Student: A phenylalanine sits on a loop of our target, Peptidase M14 from Flavobacteriaceae, and a 91-residue minibinder gathers several side chains around it.

The target sequence is: MKISILLGFLMMTSICGWSQAVSIPTLDSLVLSSFEEGKIHKVWLSLGDDGFANPIQVPVLIAKGSNEGKVLGLTAAIHGNELNGIAIIQKVFESLDITQMKGTIIAVPGLNPLAIANQRREFVDQQDLNRLFPGKENGNRSQQMAFQIGKKIIPLFDYHIDLHTASFGRENTLYGRGDMQDDTLSTMLRILEPDIIVSNKGEASFGEASGLTLRAFAMKKGVKSITLEYGNPQVFQKEMIDRGVVGIQNLLKWLDFVKGETKIPPAKNVCSRSYWLFTKKGGYLEVHVSLNQVVKKRELLATLRNPFGEVVEEYFAPESGIVIGRSTNPVNISGGRIIHLGVLESRP

The starting binder is: SFFSEEQLELIRQARFALRHMDGDDVEDAEQQAAELLKKLQKIMSPEQQEYMRQILKRFTGGKVSSPLDFKDPNVSADAVLGMLEEILDSQ

Predicted complex (target, then binder):
Amino acid sequence: MKISILLGFLMMTSICGWSQAVSIPTLDSLVLSSFEEGKIHKVWLSLGDDGFANPIQVPVLIAKGSNEGKVLGLTAAIHGNELNGIAIIQKVFESLDITQMKGTIIAVPGLNPLAIANQRREFVDQQDLNRLFPGKENGNRSQQMAFQIGKKIIPLFDYHIDLHTASFGRENTLYGRGDMQDDTLSTMLRILEPDIIVSNKGEASFGEASGLTLRAFAMKKGVKSITLEYGNPQVFQKEMIDRGVVGIQNLLKWLDFVKGETKIPPAKNVCSRSYWLFTKKGGYLEVHVSLNQVVKKRELLATLRNPFGEVVEEYFAPESGIVIGRSTNPVNISGGRIIHLGVLESRP
Amino acid sequence: SFFSEEQLELIRQARFALRHMDGDDVEDAEQQAAELLKKLQKIMSPEQQEYMRQILKRFTGGKVSSPLDFKDPNVSADAVLGMLEEILDSQ
Repeated sequence: MKISILLGFLMMTSICGWSQAVSIPTLDSLVLSSFEEGKIHKVWLSLGDDGFANPIQVPVLIAKGSNEGKVLGLTAAIHGNELNGIAIIQKVFESLDITQMKGTIIAVPGLNPLAIANQRREFVDQQDLNRLFPGKENGNRSQQMAFQIGKKIIPLFDYHIDLHTASFGRENTLYGRGDMQDDTLSTMLRILEPDIIVSNKGEASFGEASGLTLRAFAMKKGVKSITLEYGNPQVFQKEMIDRGVVGIQNLLKWLDFVKGETKIPPAKNVCSRSYWLFTKKGGYLEVHVSLNQVVKKRELLATLRNPFGEVVEEYFAPESGIVIGRSTNPVNISGGRIIHLGVLESRP
Repeated sequence: SFFSEEQLELIRQARFALRHMDGDDVEDAEQQAAELLKKLQKIMSPEQQEYMRQILKRFTGGKVSSPLDFKDPNVSADAVLGMLEEILDSQ
């Protein structure tokens, strides 16, 4: 009797210990039908190996609703210094009432984990992942990484938001890039309420020899894909994050993932194109214009001085537009960024 | 020369935009380059357009016949625009 009581107690403690431990699985592929409905799932997805034959893993959050529907993809930090989108994804998932949701949200709050950990923009081989799609299965390291993203993640999506920020040495307003002539994409961009929209079809205009962006690749695969730029690099900005969360929550209502109504705001500050201006000389750069400022053709934008404080160059707006981004590098060499100018759409 | 400085400057600016692309800028830079080349086509005479068509066809083996037609994935727009800049500037 004493031995039987002791064995019963040990069995109870063993059972309780097992029920307390839940590990996050590592998967080689995402098979959506294998995920239980009405739950939020957390997995690691293997996209290759590191130098010790361990998997290079990305975190994946899957909110699988109780009812059949479409798939919304959220990806962040393909550049490892562009972090606001990570926090946006995390807060969106914290806010979900999964028991009342239709369809599926698949989110990757860090497409470039090694760059994120090392506080770098580029992949470990110093390549820009957002220039390498479709990648190559048997290519170099970054080409293989791009291939795995394009194979294992992107084909799952019906709708896609790629969440970016400015990179080092720059700051951005909240702006979106997408095809404003597509009814679905234009409505997605309007609901997310950026300060500025750059209308862009997402087609490679000058050949694919240099590779595609993730958005252009997704669009080529039939995914309704847009890019959102949420402010500044290497920082969590509360205002940008809060705006991103509210925008995606409203988008979920419009896409019929969750119950509720949302208004479709008018498109504001729609640009037909945009470009950076660059310095012609080196020196100390002072940028005189602010984010979201409307500038006129020939307006003074920036002054470059030598180390003795003498003006060596002045930079003027080549055409009227709106300031999307600014250089934050006060010391420039020739070819340094000045501002990102958006050219507002002309009206007939 | 046969082409004006204004026309040559449009080619130079389009090429510059394409050469300064990174993964944040590339889609914007391509859009800007396309606009500059549309302006170029609009201000060229019919004789200039035909001359350019013949140069583009010869250089690319017929894969490109217009400065806005870079659909072949094996044709580098930077290389083609650089060749154009060199040839047209020497006229």

What else does the site offer?

Tutor: Besides that residue, Phe206, the target presents several arginines, a pocket containing histidines and glutamates, and the aromatic Tyr275, Trp276 and Phe278. All structures and outcomes here are computed predictions, untested by experiment.

Student: What happens with valine in place of the binder's Ala33?

Tutor: Predicted stability stays about the same. Either side chain rests against target Phe206 from the second helix, so the extra bulk seems to add little. The starting design stays.

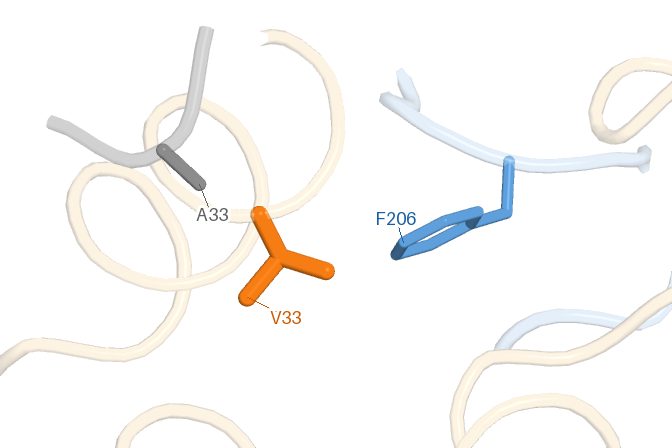
Valine in place of Ala33 beside target Phe206, with the old side chain gray, the new one orange and the target blue. The close-ups each come from a single predicted structure, whose polar contacts are dashed; the text goes by what most predictions agree on, which may be fewer bonds.

Student: And glutamine in place of Leu18, in the first helix?

Tutor: The complex is predicted to be about as stable as before, so leucine remains. Glutamine also lies against target Phe206, which suggests this contact tolerates a polar side chain.

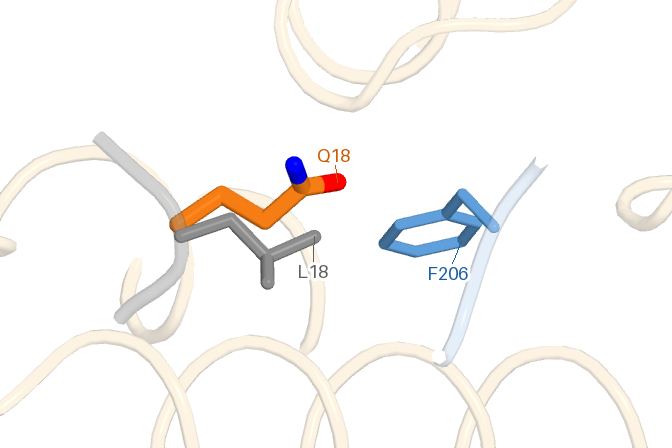
Glutamine in place of Leu18, with target Phe206.

Student: What about arginine in place of Gln31, in the second helix?

Tutor: That replacement is predicted to destabilize the complex greatly, and is dropped. Glutamine hydrogen bonds to the target's Asn200 and the backbones of Ser199 and Ser272, and touches Arg273. Arginine keeps only the Ser272 bond. A long, positive side chain probably fits poorly beside target Arg273.

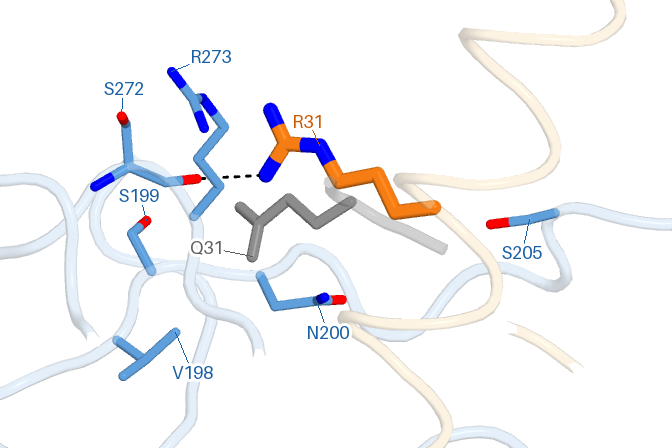
Arginine in place of Gln31, with target Ser199, Asn200, Ser272 and Arg273.

Student: The next step puts methionine in place of Gln32 and leucine in place of Pro67. How does it fare?

Tutor: Together they are predicted to destabilize the complex, so neither is kept. On the second helix, methionine still leans on target Tyr275 but cannot make glutamine's hydrogen bond to target Arg273. In the loop, leucine loses proline's faint brush with target Phe206. Either could be responsible.

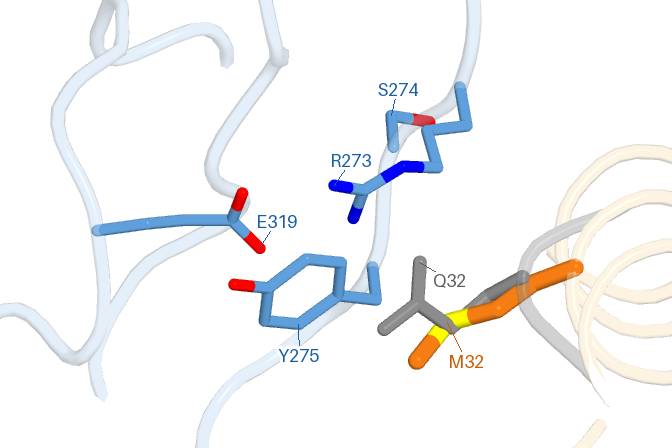
Methionine in place of Gln32, with target Arg273 and Tyr275.

Student: What does asparagine in place of Asp24 do?

Tutor: It is predicted to stabilize the complex. From the loop before the second helix, aspartate hydrogen bonds to target His79 and His164 and pairs with target Arg121 and Arg170, but its negative charge lies near target Glu82 and Glu229. Neutral asparagine hydrogen bonds to the target's Glu82, Arg121 and Thr165 backbone. Relief from repulsion plausibly outweighs the lost salt bridges. This becomes the best design so far.

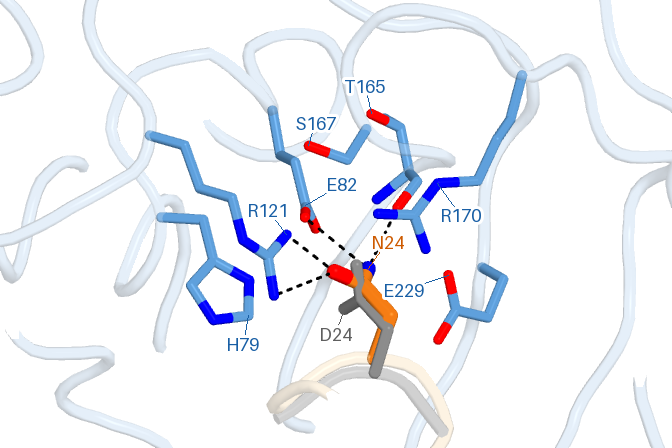
Asparagine in place of Asp24, with target His79, Glu82, Arg121, Thr165 and Glu229.

Student: Building on that, what about lysine in place of Glu35 with tyrosine in place of Asp78?

Tutor: The pair makes no real difference to predicted stability, and is set aside. Position 35 has no lasting target contact either way. In the fourth helix, tyrosine trades a salt bridge with target Arg131 for a hydrogen bond, possibly an even exchange.

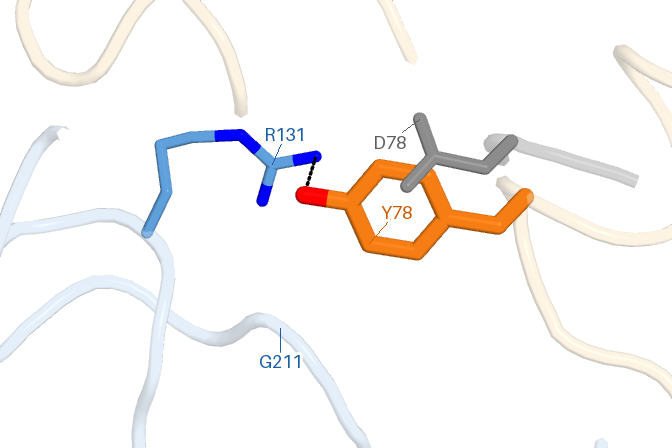
Tyrosine in place of Asp78, with target Arg131 and Gly211.

Student: And asparagine in place of Gln31?

Tutor: Predicted stability holds level, and glutamine stays. The shorter amide loses the hydrogen bond to target Asn200, while the binder's backbone still bonds to target Ser205. The Asn200 bond therefore looks dispensable, which points to size or charge as arginine's earlier problem.

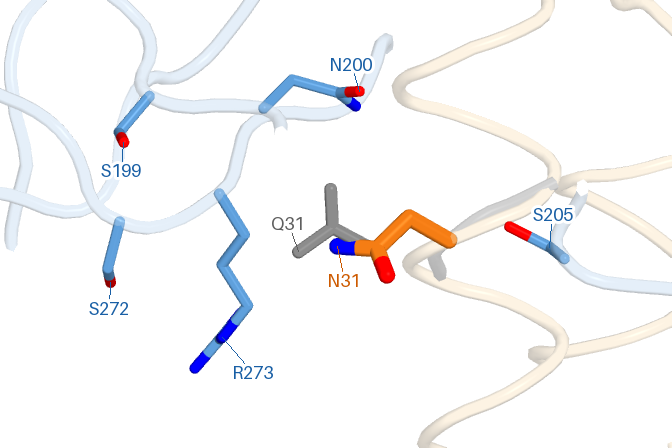
Asparagine in place of Gln31, with target Asn200 and Ser205.

Student: What comes of proline in place of Glu5?

Tutor: It is predicted neither to stabilize nor to destabilize the complex, and is not adopted. This position, early in the first helix, has no steady contact with the target before or after.

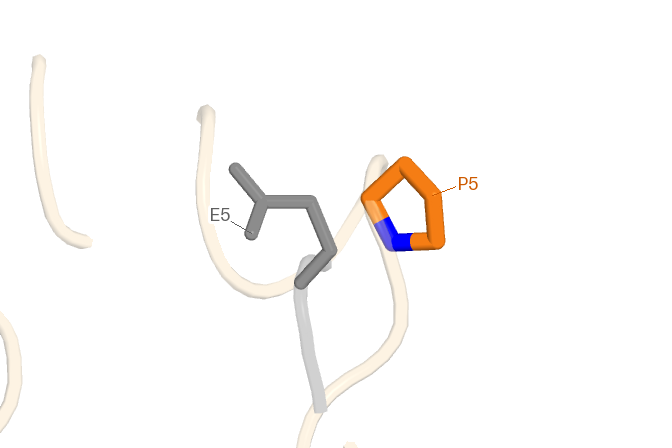
Proline in place of Glu5, with no target residue close enough to draw.

Student: How about arginine in place of Val26, at the start of the second helix?

Tutor: A large destabilization is predicted, so valine stays. Valine only grazes target Arg131 and Thr213. Arginine hydrogen bonds to the target's backbone at Ser210 and Gly211 and presses on Thr213, but brings positive charge near Arg131. Crowding and repulsion may cost more than the new bonds return.

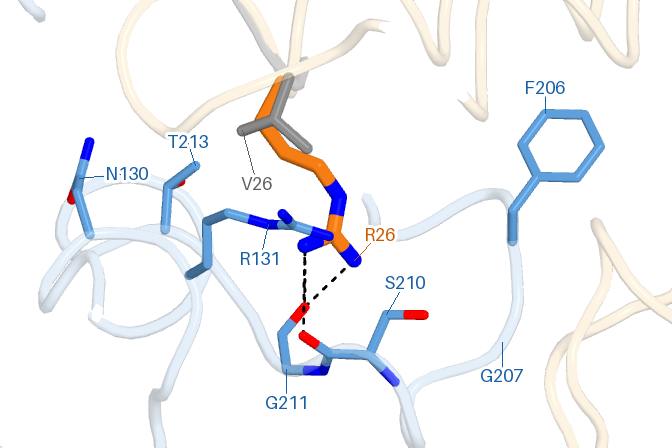
Arginine in place of Val26, with target Arg131, Ser210, Gly211 and Thr213.

Student: And arginine in place of Met21, in the preceding loop?

Tutor: This one is predicted to stabilize the complex, and joins Asn24 in the best design so far. Both side chains lie against target Arg131, though arginine loses a backbone hydrogen bond to it and brings a like charge close. Elsewhere, binder Lys71 gains contact with target Phe206. The local contacts don't explain the improvement, but evidently a nearby like charge is not always decisive.

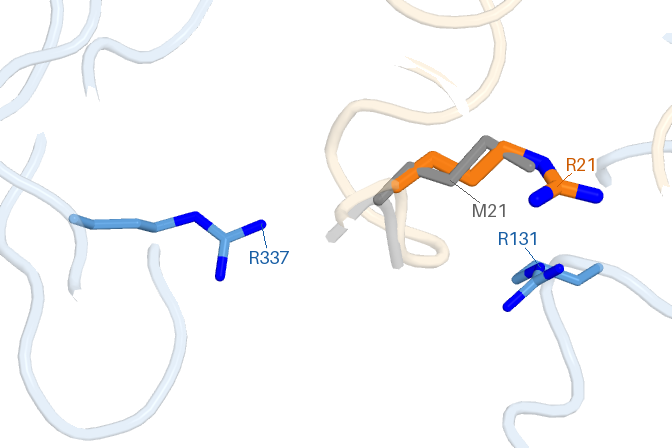
Arginine in place of Met21, with target Arg131 and Arg337.

Student: What about lysine in place of Pro67?

Tutor: The prediction is essentially unchanged, so proline is retained at this step. Neither residue holds a contact with the target from this loop.

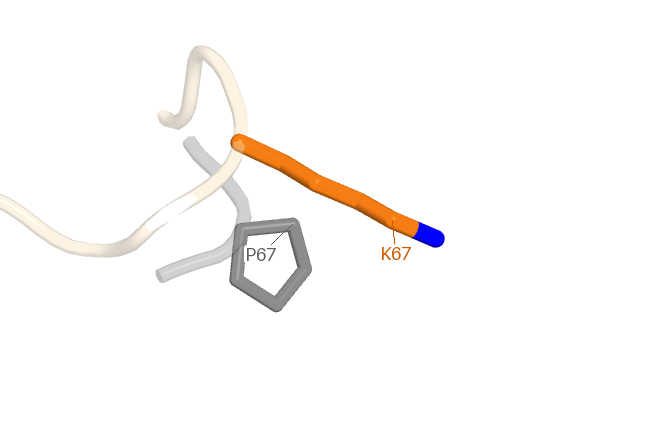
Lysine in place of Pro67, with no target residue close enough to draw.

Student: What follows from methionine in place of Val75?

Tutor: It is predicted to destabilize the complex, and is discarded. With either residue, this loop's backbone hydrogen bonds to that of target Gly207. Other contacts shift: binder Glu27 gains some, while binder His20 loses its backbone bond to target Arg337 and binder Gln31 its bond to target Ser205. The longer side chain may alter how the binder sits.

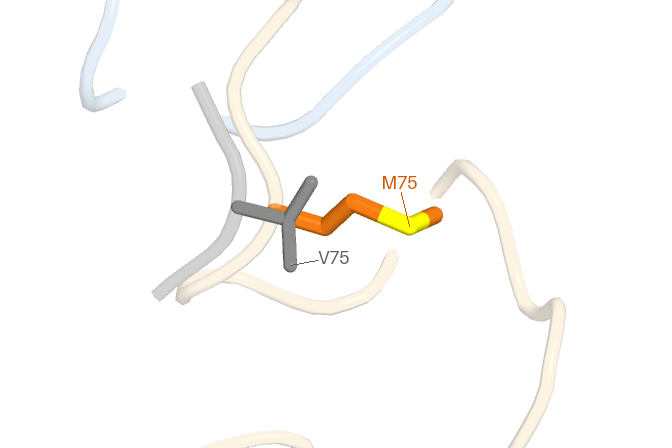
Methionine in place of Val75, with no target residue close enough to draw.

Student: And leucine in place of Val64, together with lysine in place of Pro67?

Tutor: The combination is predicted to stabilize the complex, and both enter the best design so far. Neither loop position steadily touches the target before or after, so contacts offer no explanation. Since Lys67 alone makes no difference, Leu64 seems to matter, by itself or in partnership.

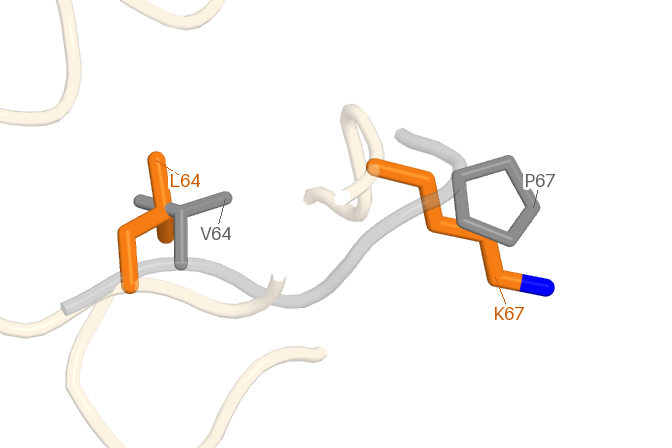
Leucine in place of Val64 and lysine in place of Pro67, with no target residue close enough to draw.

Student: What does serine in place of Asp22 do?

Tutor: The complex is predicted to be destabilized, so aspartate stays. Although near target Asp128, this loop aspartate forms salt bridges with target Arg121, Arg170 and Arg337. Serine manages only a hydrogen bond to Arg337, and binder Gly23 loses its backbone bonds to target Asp128 and Asn130. The arginine cluster apparently prefers a negative partner.

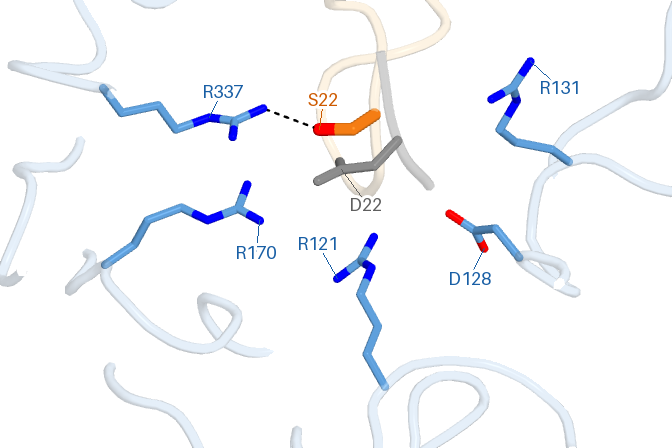
Serine in place of Asp22, with target Arg121, Asp128, Arg170 and Arg337.

Student: Which design is best overall?

Tutor: The one carrying Arg21, Asn24, Leu64 and Lys67. Its complex is predicted to be far more stable than the starting one, with a confidently modelled interface.

Its sequence is: SFFSEEQLELIRQARFALRHRDGNDVEDAEQQAAELLKKLQKIMSPEQQEYMRQILKRFTGGKLSSKLDFKDPNVSADAVLGMLEEILDSQ

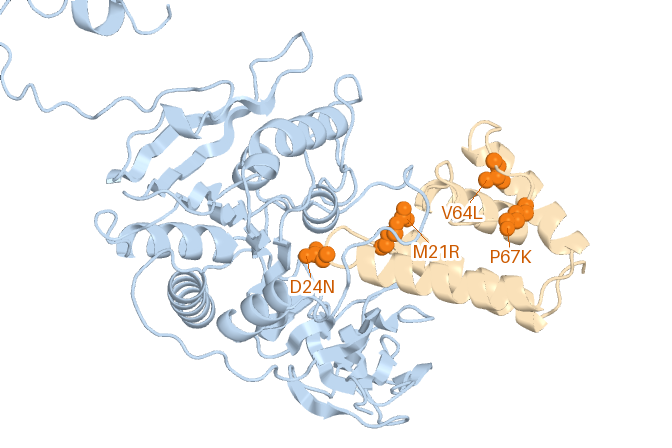
The whole final complex, with the target pale blue, the binder pale orange and side chains that differ from the start as orange spheres.

Student: So what does this target want from a binder?

Tutor: The predictions favor acidic side chains facing the target's arginines: binder Asp22 at the cluster, Asp25 by target Arg337, and Glu27 and Asp28 by target Arg177, though only Asp22 is probed by a replacement. At binder position 24, near the target's glutamates, they favor a neutral amide.

In the model, binder Ala34, Leu37, Phe70, Ala77 and Val80 give target Phe206 a nonpolar surround, while binder Phe16 and His20 cover target Phe278. The predictions also favor an amide at binder position 31, arginine at 21, and leucine at 64 alongside lysine at 67. They disfavor serine at 22, methionine at 75, methionine at 32 combined with leucine at 67, and above all arginine at 26 or 31.